The starting design was a 64-residue minibinder set against a DinB family protein from Clostridia.

Target sequence: MIDTKKFKGIIDSFYQHLLKTHDEITSIKLADDKWSLREIIGHLIDSASNNHQRFVRLQFGDLLDFPAYDGEEWVRIQKYTNAQWDVLVEIWYRYNCLILHIIENIYETAYKNVWIKNEDAIPLERLVNEYYRHIELHIEHFNGRYAEISK

Starting design: MRQYTLEELSDDEILFIALYARRDGELPGFNPRSYDDLSDEEIEAALAYLNSEGDAFYEFMRFI

This is the structural model for those sequences.
Amino acid sequence: MIDTKKFKGIIDSFYQHLLKTHDEITSIKLADDKWSLREIIGHLIDSASNNHQRFVRLQFGDLLDFPAYDGEEWVRIQKYTNAQWDVLVEIWYRYNCLILHIIENIYETAYKNVWIKNEDAIPLERLVNEYYRHIELHIEHFNGRYAEISK
Amino acid sequence: MRQYTLEELSDDEILFIALYARRDGELPGFNPRSYDDLSDEEIEAALAYLNSEGDAFYEFMRFI
Repeated sequence: MIDTKKFKGIIDSFYQHLLKTHDEITSIKLADDKWSLREIIGHLIDSASNNHQRFVRLQFGDLLDFPAYDGEEWVRIQKYTNAQWDVLVEIWYRYNCLILHIIENIYETAYKNVWIKNEDAIPLERLVNEYYRHIELHIEHFNGRYAEISK
Repeated sequence: MRQYTLEELSDDEILFIALYARRDGELPGFNPRSYDDLSDEEIEAALAYLNSEGDAFYEFMRFI
């Protein structure tokens, strides 16, 4: 079941929250193994870029050769804590507006196409729902980190 | 059967696993703001959830 109204609500609501977040705290790292607010948003951009590719490629049929990515290594190598906060926020939001448009136009028969990963078969419908579930969980992650930083 | 240990996982990974377990009903009423808000029992429940779901879940969580 694909509920694009719900998905729109998730990204729009978080965007408003991000616009209210003061830039000066977004680069604070409390420990090496605790992402900054910028790194959490950077990870969501990496999730967007990988799933953008998966959502498009899966509309052509089953996907056999698309690699998974390592979220922690991607955040580390891209040095997101040093990126501009407003750039990260606007890229994340606008990219998700595009992704939502793509999802709204997925043909019903494409949802059964599967990404084959280490003998697992992940249907496009599941991948779409898990993409937004992952965003929701990282929103909670973000809010928790924000509270830790603001103590 | 792969068995994950706390030493293999970052604090953020344990927190994120706990958030997944809560949404699947394993930790009802649980609403942590950080790893430090987790009790030892909640940490062990998150680890048990990961071990019950296995490598497929762990990789999925990390690459979605």

The binder's first helix lay along the target helix that carries His134, Leu137, Glu140 and His141. A binder loop around Ser34 reached the target's Glu148, while the third helix and the tail placed Phe63 and Ile64 among aromatic and aliphatic target side chains. All structures and binding effects described here came from computer models, and none was measured. Each variant was compared with the template, the best design up to that point.

Ile64Tyr gave a poorer predicted binder. At the end of the binder chain, the isoleucine had nestled against the target's Leu127, Glu130, Tyr131 and His134, its backbone hydrogen-bonding to Ser47 and Asn51. The tyrosine variant could not be placed reliably, so it is only an inference that the ring was too bulky for this recess.

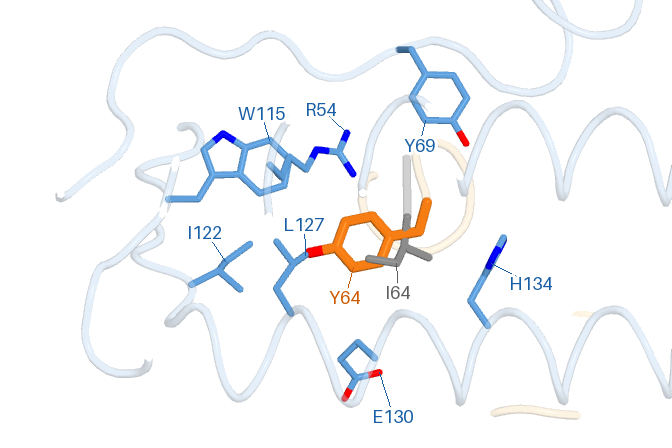
Ile64Tyr near the target's Leu127, Glu130 and His134, with the old side chain in gray, the new one in orange and target residues in blue. Throughout, dashed lines are the polar contacts of just the one model drawn; the text goes by what most predictions agree on, which may be fewer bonds.

Ser34Asp was disfavored by the calculation. The binder's serine had touched and hydrogen-bonded to the target's Glu148. The variant's position was uncertain, but swapping a hydroxyl for a carboxylate would plausibly turn that attraction into repulsion.

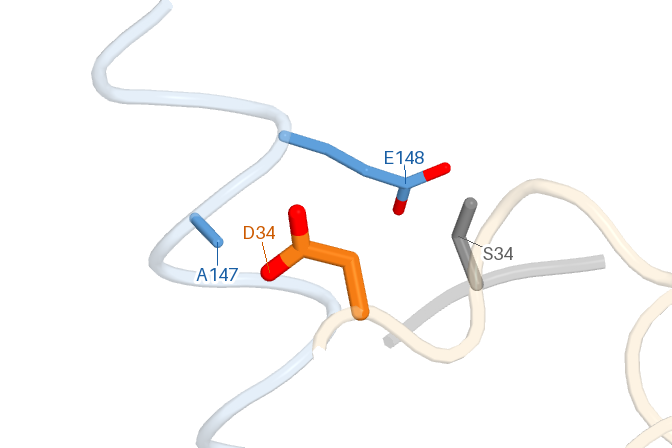
Ser34Asp, laid onto the earlier design's pose, beside the target's Ala147 and Glu148.

With Glu13His, predicted binding was reduced. Glu13, in the binder's first helix, had rested against the target's Glu72, a pairing of like charges that one might expect to be worth removing. The model found no dependable arrangement for the histidine variant, and the contacts left the loss unexplained.

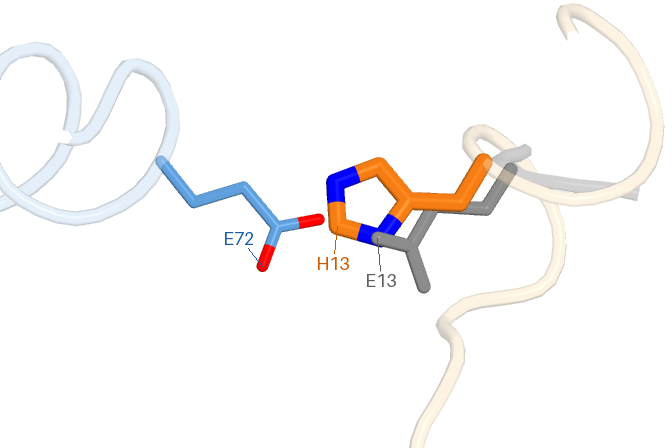
Glu13His next to the target's Glu72.

Phe16Met was computed to be favorable. The phenylalanine in the first helix had lain against the target's His134, Leu137 and His138. Methionine kept Leu137 and His138 but exchanged His134 for His141, suggesting that a flexible nonpolar chain followed this surface better than a rigid ring. The variant became the template.

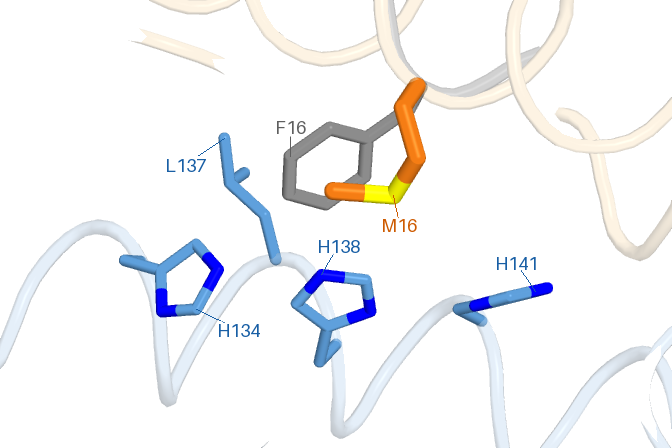
Phe16Met among the target's His134, Leu137, His138 and His141.

Leu15Tyr and Arg62Lys together improved predicted binding. In the first helix, Leu15 had only grazed the target's His141, whereas tyrosine settled against it. In the third, lysine preserved arginine's salt bridge to the target's Asp70 and its backbone hydrogen bond with Gly71. Elsewhere, the binder's Asp36 gained a salt bridge to Lys151, and its Ser34 lost the hydrogen bond to Glu148. The tyrosine contact is a tempting explanation, but neither change was tested alone. Both were carried forward.

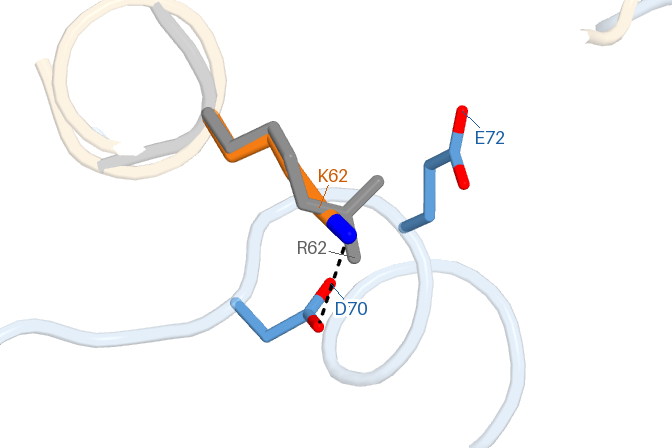
Arg62Lys near the target's Asp70 and Glu72.

The predicted effect of Ile64Gln was negative. Glutamine retained the backbone hydrogen bonds to the target's Ser47 and Asn51 and still touched His134, but it lost isoleucine's contacts with Glu130 and Tyr131. Taken with the tyrosine result, this suggested a site suited to a compact, nonpolar side chain.

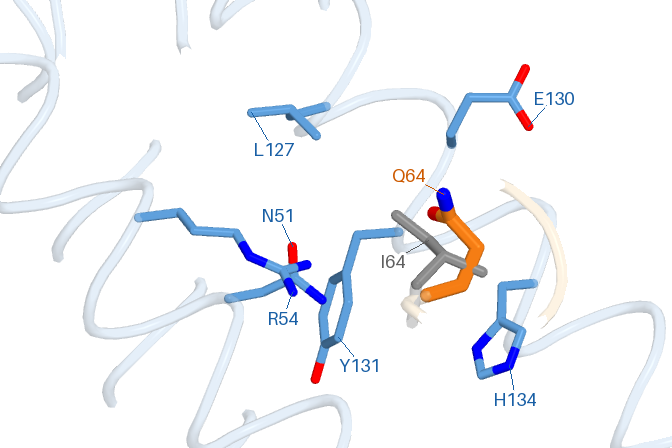
Ile64Gln amid the target's Asn51, Glu130, Tyr131 and His134.

Combining Asp36Asn with Phe63Arg made a much poorer predicted binder. Asparagine gave up the binder loop's salt bridge to the target's Lys151. Phe63 had sat among the target's Ala68, Tyr69, Trp115, Lys117 and Ile122, and of these arginine kept only Ala68 and Tyr69. A positive charge probably suited this largely nonpolar pocket badly, especially with Arg54 and Lys117 nearby, though either change could have contributed.

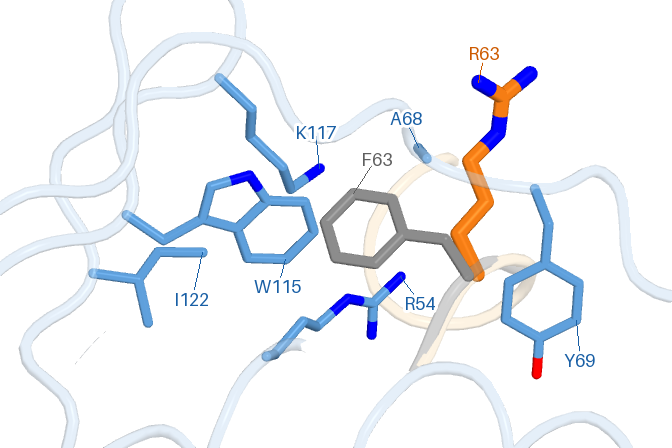
Phe63Arg with the target's Arg54, Tyr69, Trp115, Lys117 and Ile122.

Glu13Gln was strongly disfavored by the calculation. Glutamine still touched the target's Glu72, now without the like charge. However, the binder's Asp11 and Asp36 lost their salt bridges to Lys34 and Lys151, and its Phe63 slipped away from Ile122. These scattered losses may reflect a shift of the whole binder, but the local contact did not explain why glutamate outperformed both replacements.

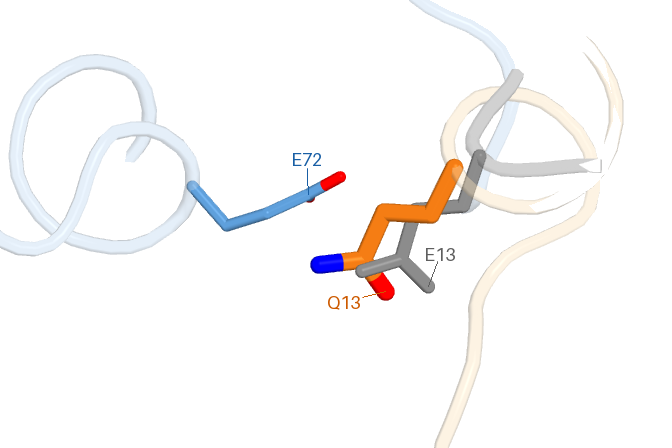
Glu13Gln beside the target's Glu72.

Predicted binding fell sharply with Asp12Ser and Leu19Trp, both in the first helix. Asp12 had hydrogen-bonded to the target's His141 and Trp35 backbone and formed a salt bridge with Arg145, while Leu19 had leaned on Leu137 and Glu140. No trustworthy model of the complex emerged. The short, neutral serine may have broken the polar network, the large tryptophan may have crowded the helix, or both.

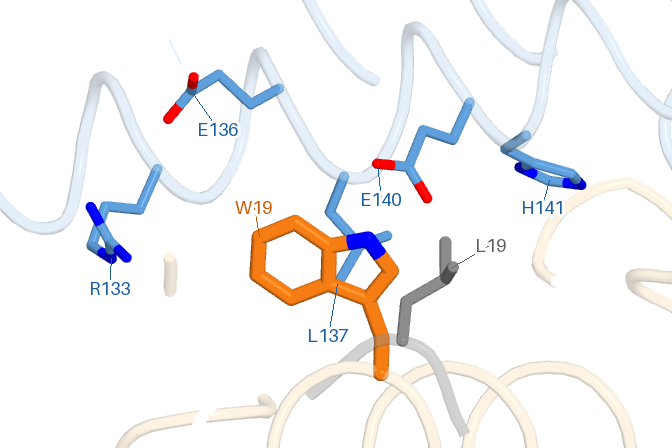
Leu19Trp near the target's Leu137, Glu140 and His141.

Asp11Ala produced a much better predicted binder. The aspartate, at the start of the first helix, had formed a salt bridge with the target's Lys34 but also sat close to the negative Asp33. Alanine still touched Lys34, and its backbone now hydrogen-bonded to Asp33. The binder's loop gained as well, with Ser34 recovering its hydrogen bond to Glu148 and Tyr35 meeting the target's Lys34. Removing the repulsion seemingly let the backbones close up, outweighing the lost salt bridge. This variant became the template.

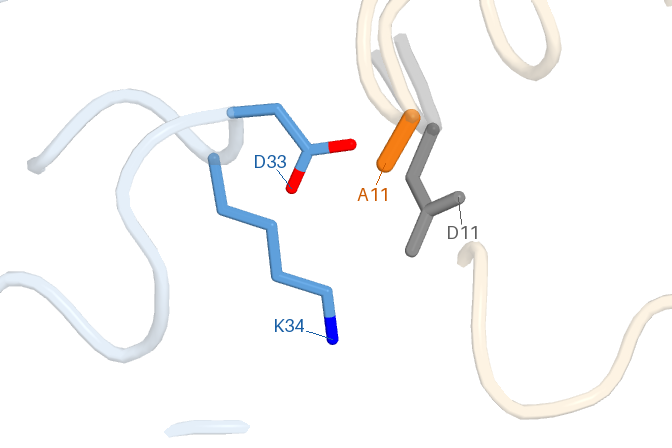
Asp11Ala beside the target's Asp33 and Lys34.

Met16Lys was computed to be highly unfavorable. Lysine stayed against the target's Leu137 and His138 and even hydrogen-bonded to the latter, but it lost His141. The backbone-to-backbone bond between the binder's Ala11 and Asp33 also disappeared. Lysine is flexible like methionine, so the likely problem was the cost of burying its charge, which the new hydrogen bond could not repay.

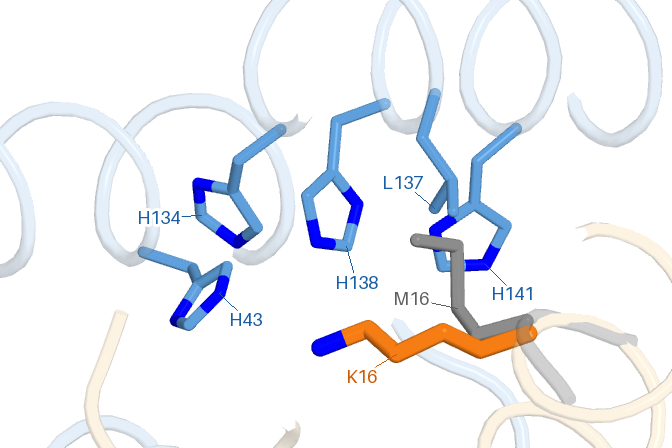
Met16Lys among the target's Leu137, His138 and His141.

Phe63Tyr left predicted binding essentially unchanged, and the template kept phenylalanine. Tyrosine reproduced the backbone hydrogen bond to the target's Arg54 and the contacts with Ala68, Tyr69, Trp115, Lys117 and Ile122. The pocket apparently had room for the hydroxyl but offered it no advantage.

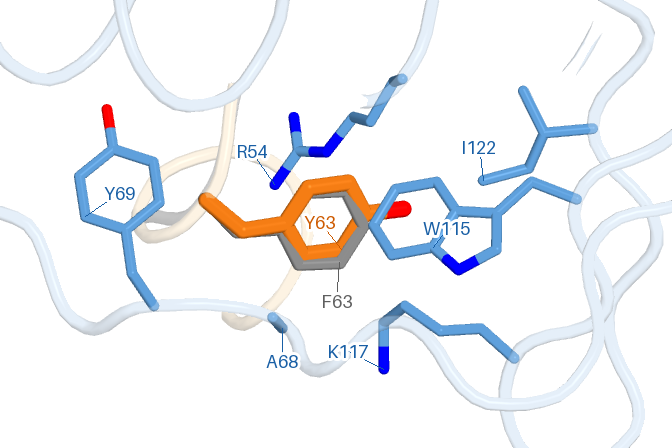
Phe63Tyr with the target's Ala68, Tyr69, Trp115, Lys117 and Ile122.

For Asp36Lys, the predicted effect was negative. In the template, this loop aspartate formed a salt bridge with the target's Lys34 and lay against Glu148. Lysine might have paired with that glutamate, yet it made no lasting target contact, and the binder's Ser34 lost its hold on Gly144 and Glu148. The binder's Asp37 took over the bridge to Lys34, but the loop as a whole seemed less well seated.

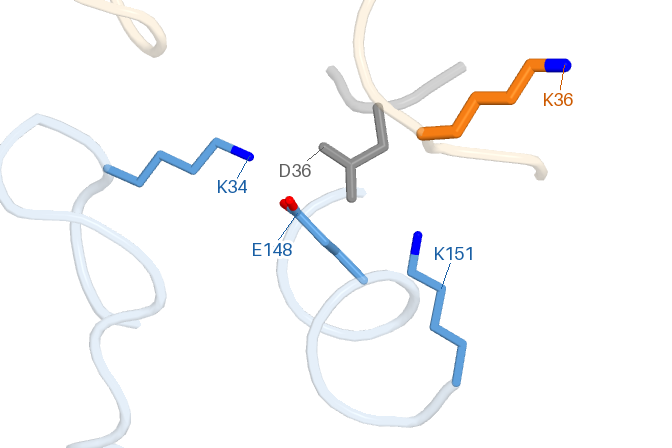
Asp36Lys near the target's Lys34, Glu148 and Lys151.

Asp12Leu greatly reduced predicted binding. Leucine touched the target's Trp35 and Glu72, but it could not reproduce aspartate's hydrogen bonds to the Trp35 backbone and His141, or its salt bridge to Arg145. Next to it on the binder, Ala11 came away from Asp33 and Lys34. The carboxylate appeared to anchor this entire end of the helix.

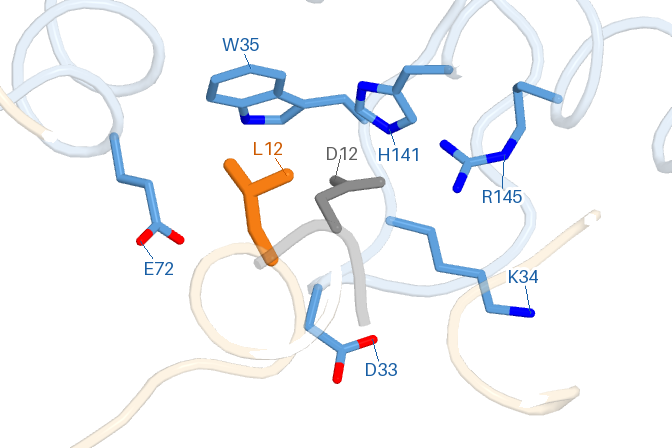
Asp12Leu amid the target's Trp35, Glu72, His141 and Arg145.

The pair Tyr35Glu and Phe63Met was disfavored by the calculation. The binder's Tyr35 had touched the target's Lys34 and made a backbone hydrogen bond to Glu148, whereas glutamate held no stable contact. Methionine reached most of the pocket at position 63 but missed the target's Ile122. Since both sites lost something, the decline could not be assigned to either.

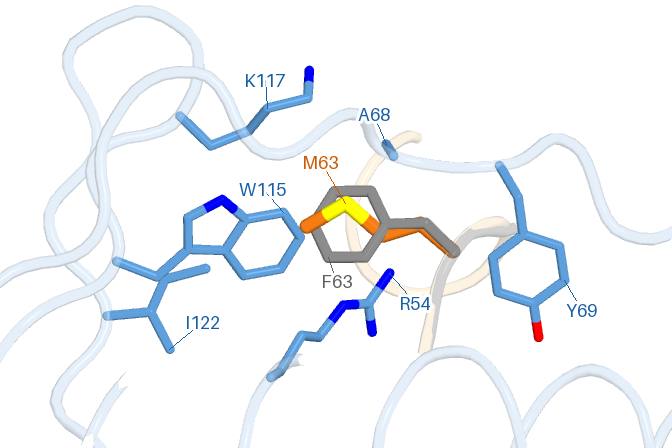
Phe63Met with the target's Tyr69, Trp115, Lys117 and Ile122.

Phe63His was a poorer predicted binder than the template. Histidine kept the backbone hydrogen bond to the target's Arg54 and the contacts with Ala68, Tyr69 and Lys117, but lost Trp115 and Ile122. Aromatic character alone therefore seemed insufficient, as the smaller, more polar ring missed nonpolar surfaces that both phenylalanine and tyrosine reached.

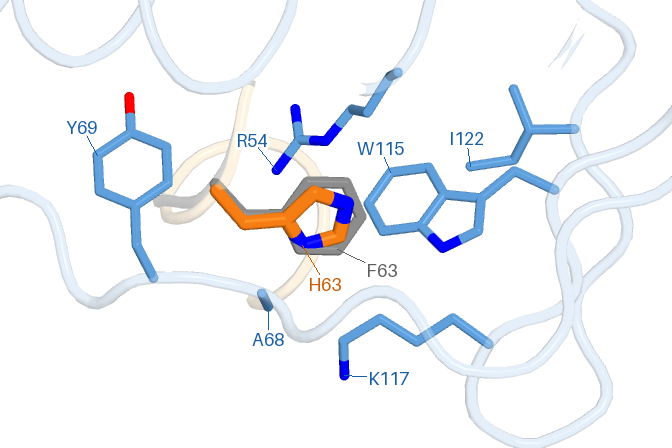
Phe63His among the target's Ala68, Tyr69, Trp115, Lys117 and Ile122.

Asp12Met had a large negative predicted effect. Methionine lay against the target's Trp35, Glu72 and His141, yet aspartate's hydrogen bonds and its salt bridge to Arg145 were gone, and the binder's Ala11 again let go of Asp33 and Lys34. New contacts from the binder's Tyr20 and Arg23 did not make up for this. As with leucine, nonpolar contact appeared to be no substitute for the polar network.

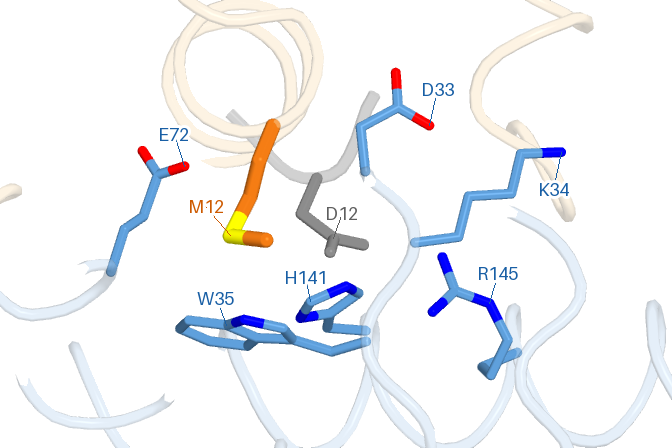
Asp12Met amid the target's Trp35, Glu72, His141 and Arg145.

Met16Phe with Glu59Gln was computed to be very unfavorable. The restored phenylalanine moved back from the target's His141 to His134, and glutamine in the third helix lost glutamate's salt bridge to the target's Lys117. The earlier comparison at position 16 suggested that phenylalanine bore part of the cost. The salt bridge may have mattered too, but it was never removed on its own.

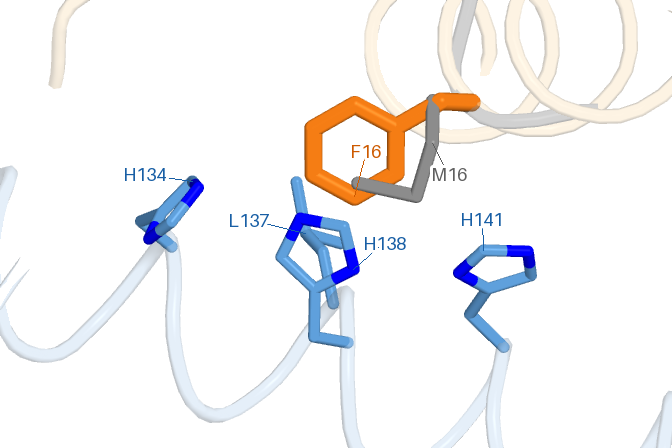
Met16Phe beside the target's His134, Leu137, His138 and His141.

Leu19Gly with Arg23Asp made no appreciable difference to predicted binding, and neither was kept. Glycine gave up most of leucine's contact with the target's Leu137 and Glu140. Aspartate lost arginine's salt bridge to the target's Glu130 but formed one with Arg133, previously a like-charged neighbor, and the binder's Tyr15 gained a hydrogen bond to the Glu140 backbone. Gains and losses may have cancelled, or this stretch of the first helix may simply be tolerant.

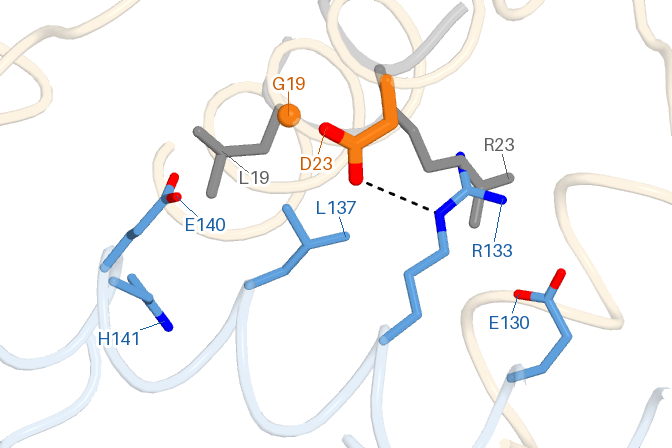
Leu19Gly and Arg23Asp near the target's Glu130, Arg133, Leu137 and Glu140.

The best design overall carried Asp11Ala, Leu15Tyr, Phe16Met and Arg62Lys. It was a much better predicted binder than the starting design, and its interface was modelled with confidence.

Final design: MRQYTLEELSADEIYMIALYARRDGELPGFNPRSYDDLSDEEIEAALAYLNSEGDAFYEFMKFI

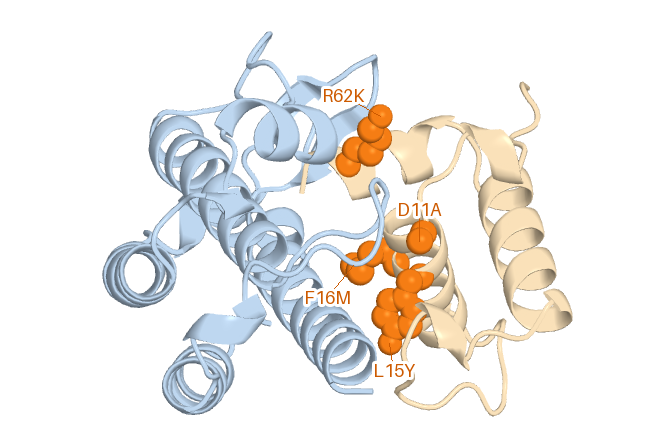
The final complex, with the target in pale blue, the binder in pale orange and the side chains that differ from the start as orange spheres.

For this target, the predictions favored a binder anchored at both ends of its chain. In the first helix, they favored aspartate at position 12, facing the target's Trp35 backbone, His141 and Arg145, and a small neutral alanine at 11, whose backbone could approach Asp33. Position 16 did best with flexible, uncharged methionine against Leu137, His138 and His141. At the other end, they favored phenylalanine or tyrosine at 63, reaching the target's Trp115 and Ile122, and compact, nonpolar isoleucine at 64. In the binder's loop, Ser34 and Asp36 were preferred beside the target's Glu148 and Lys34. Tyr15, Tyr35, Glu59 and Lys62 belonged to the favored binder, but their separate contributions remained unknown.

The calculations argued against nonpolar residues at binder position 12, a positive charge at 16 or 36, an acid at 11 or 34, a smaller polar ring at 63, and bulky or polar side chains at 64. They also warned against removing every like-charge pairing on sight: replacing the binder's Asp11 was strongly favored, yet its Glu13, next to the target's Glu72, was computed to be better left in place.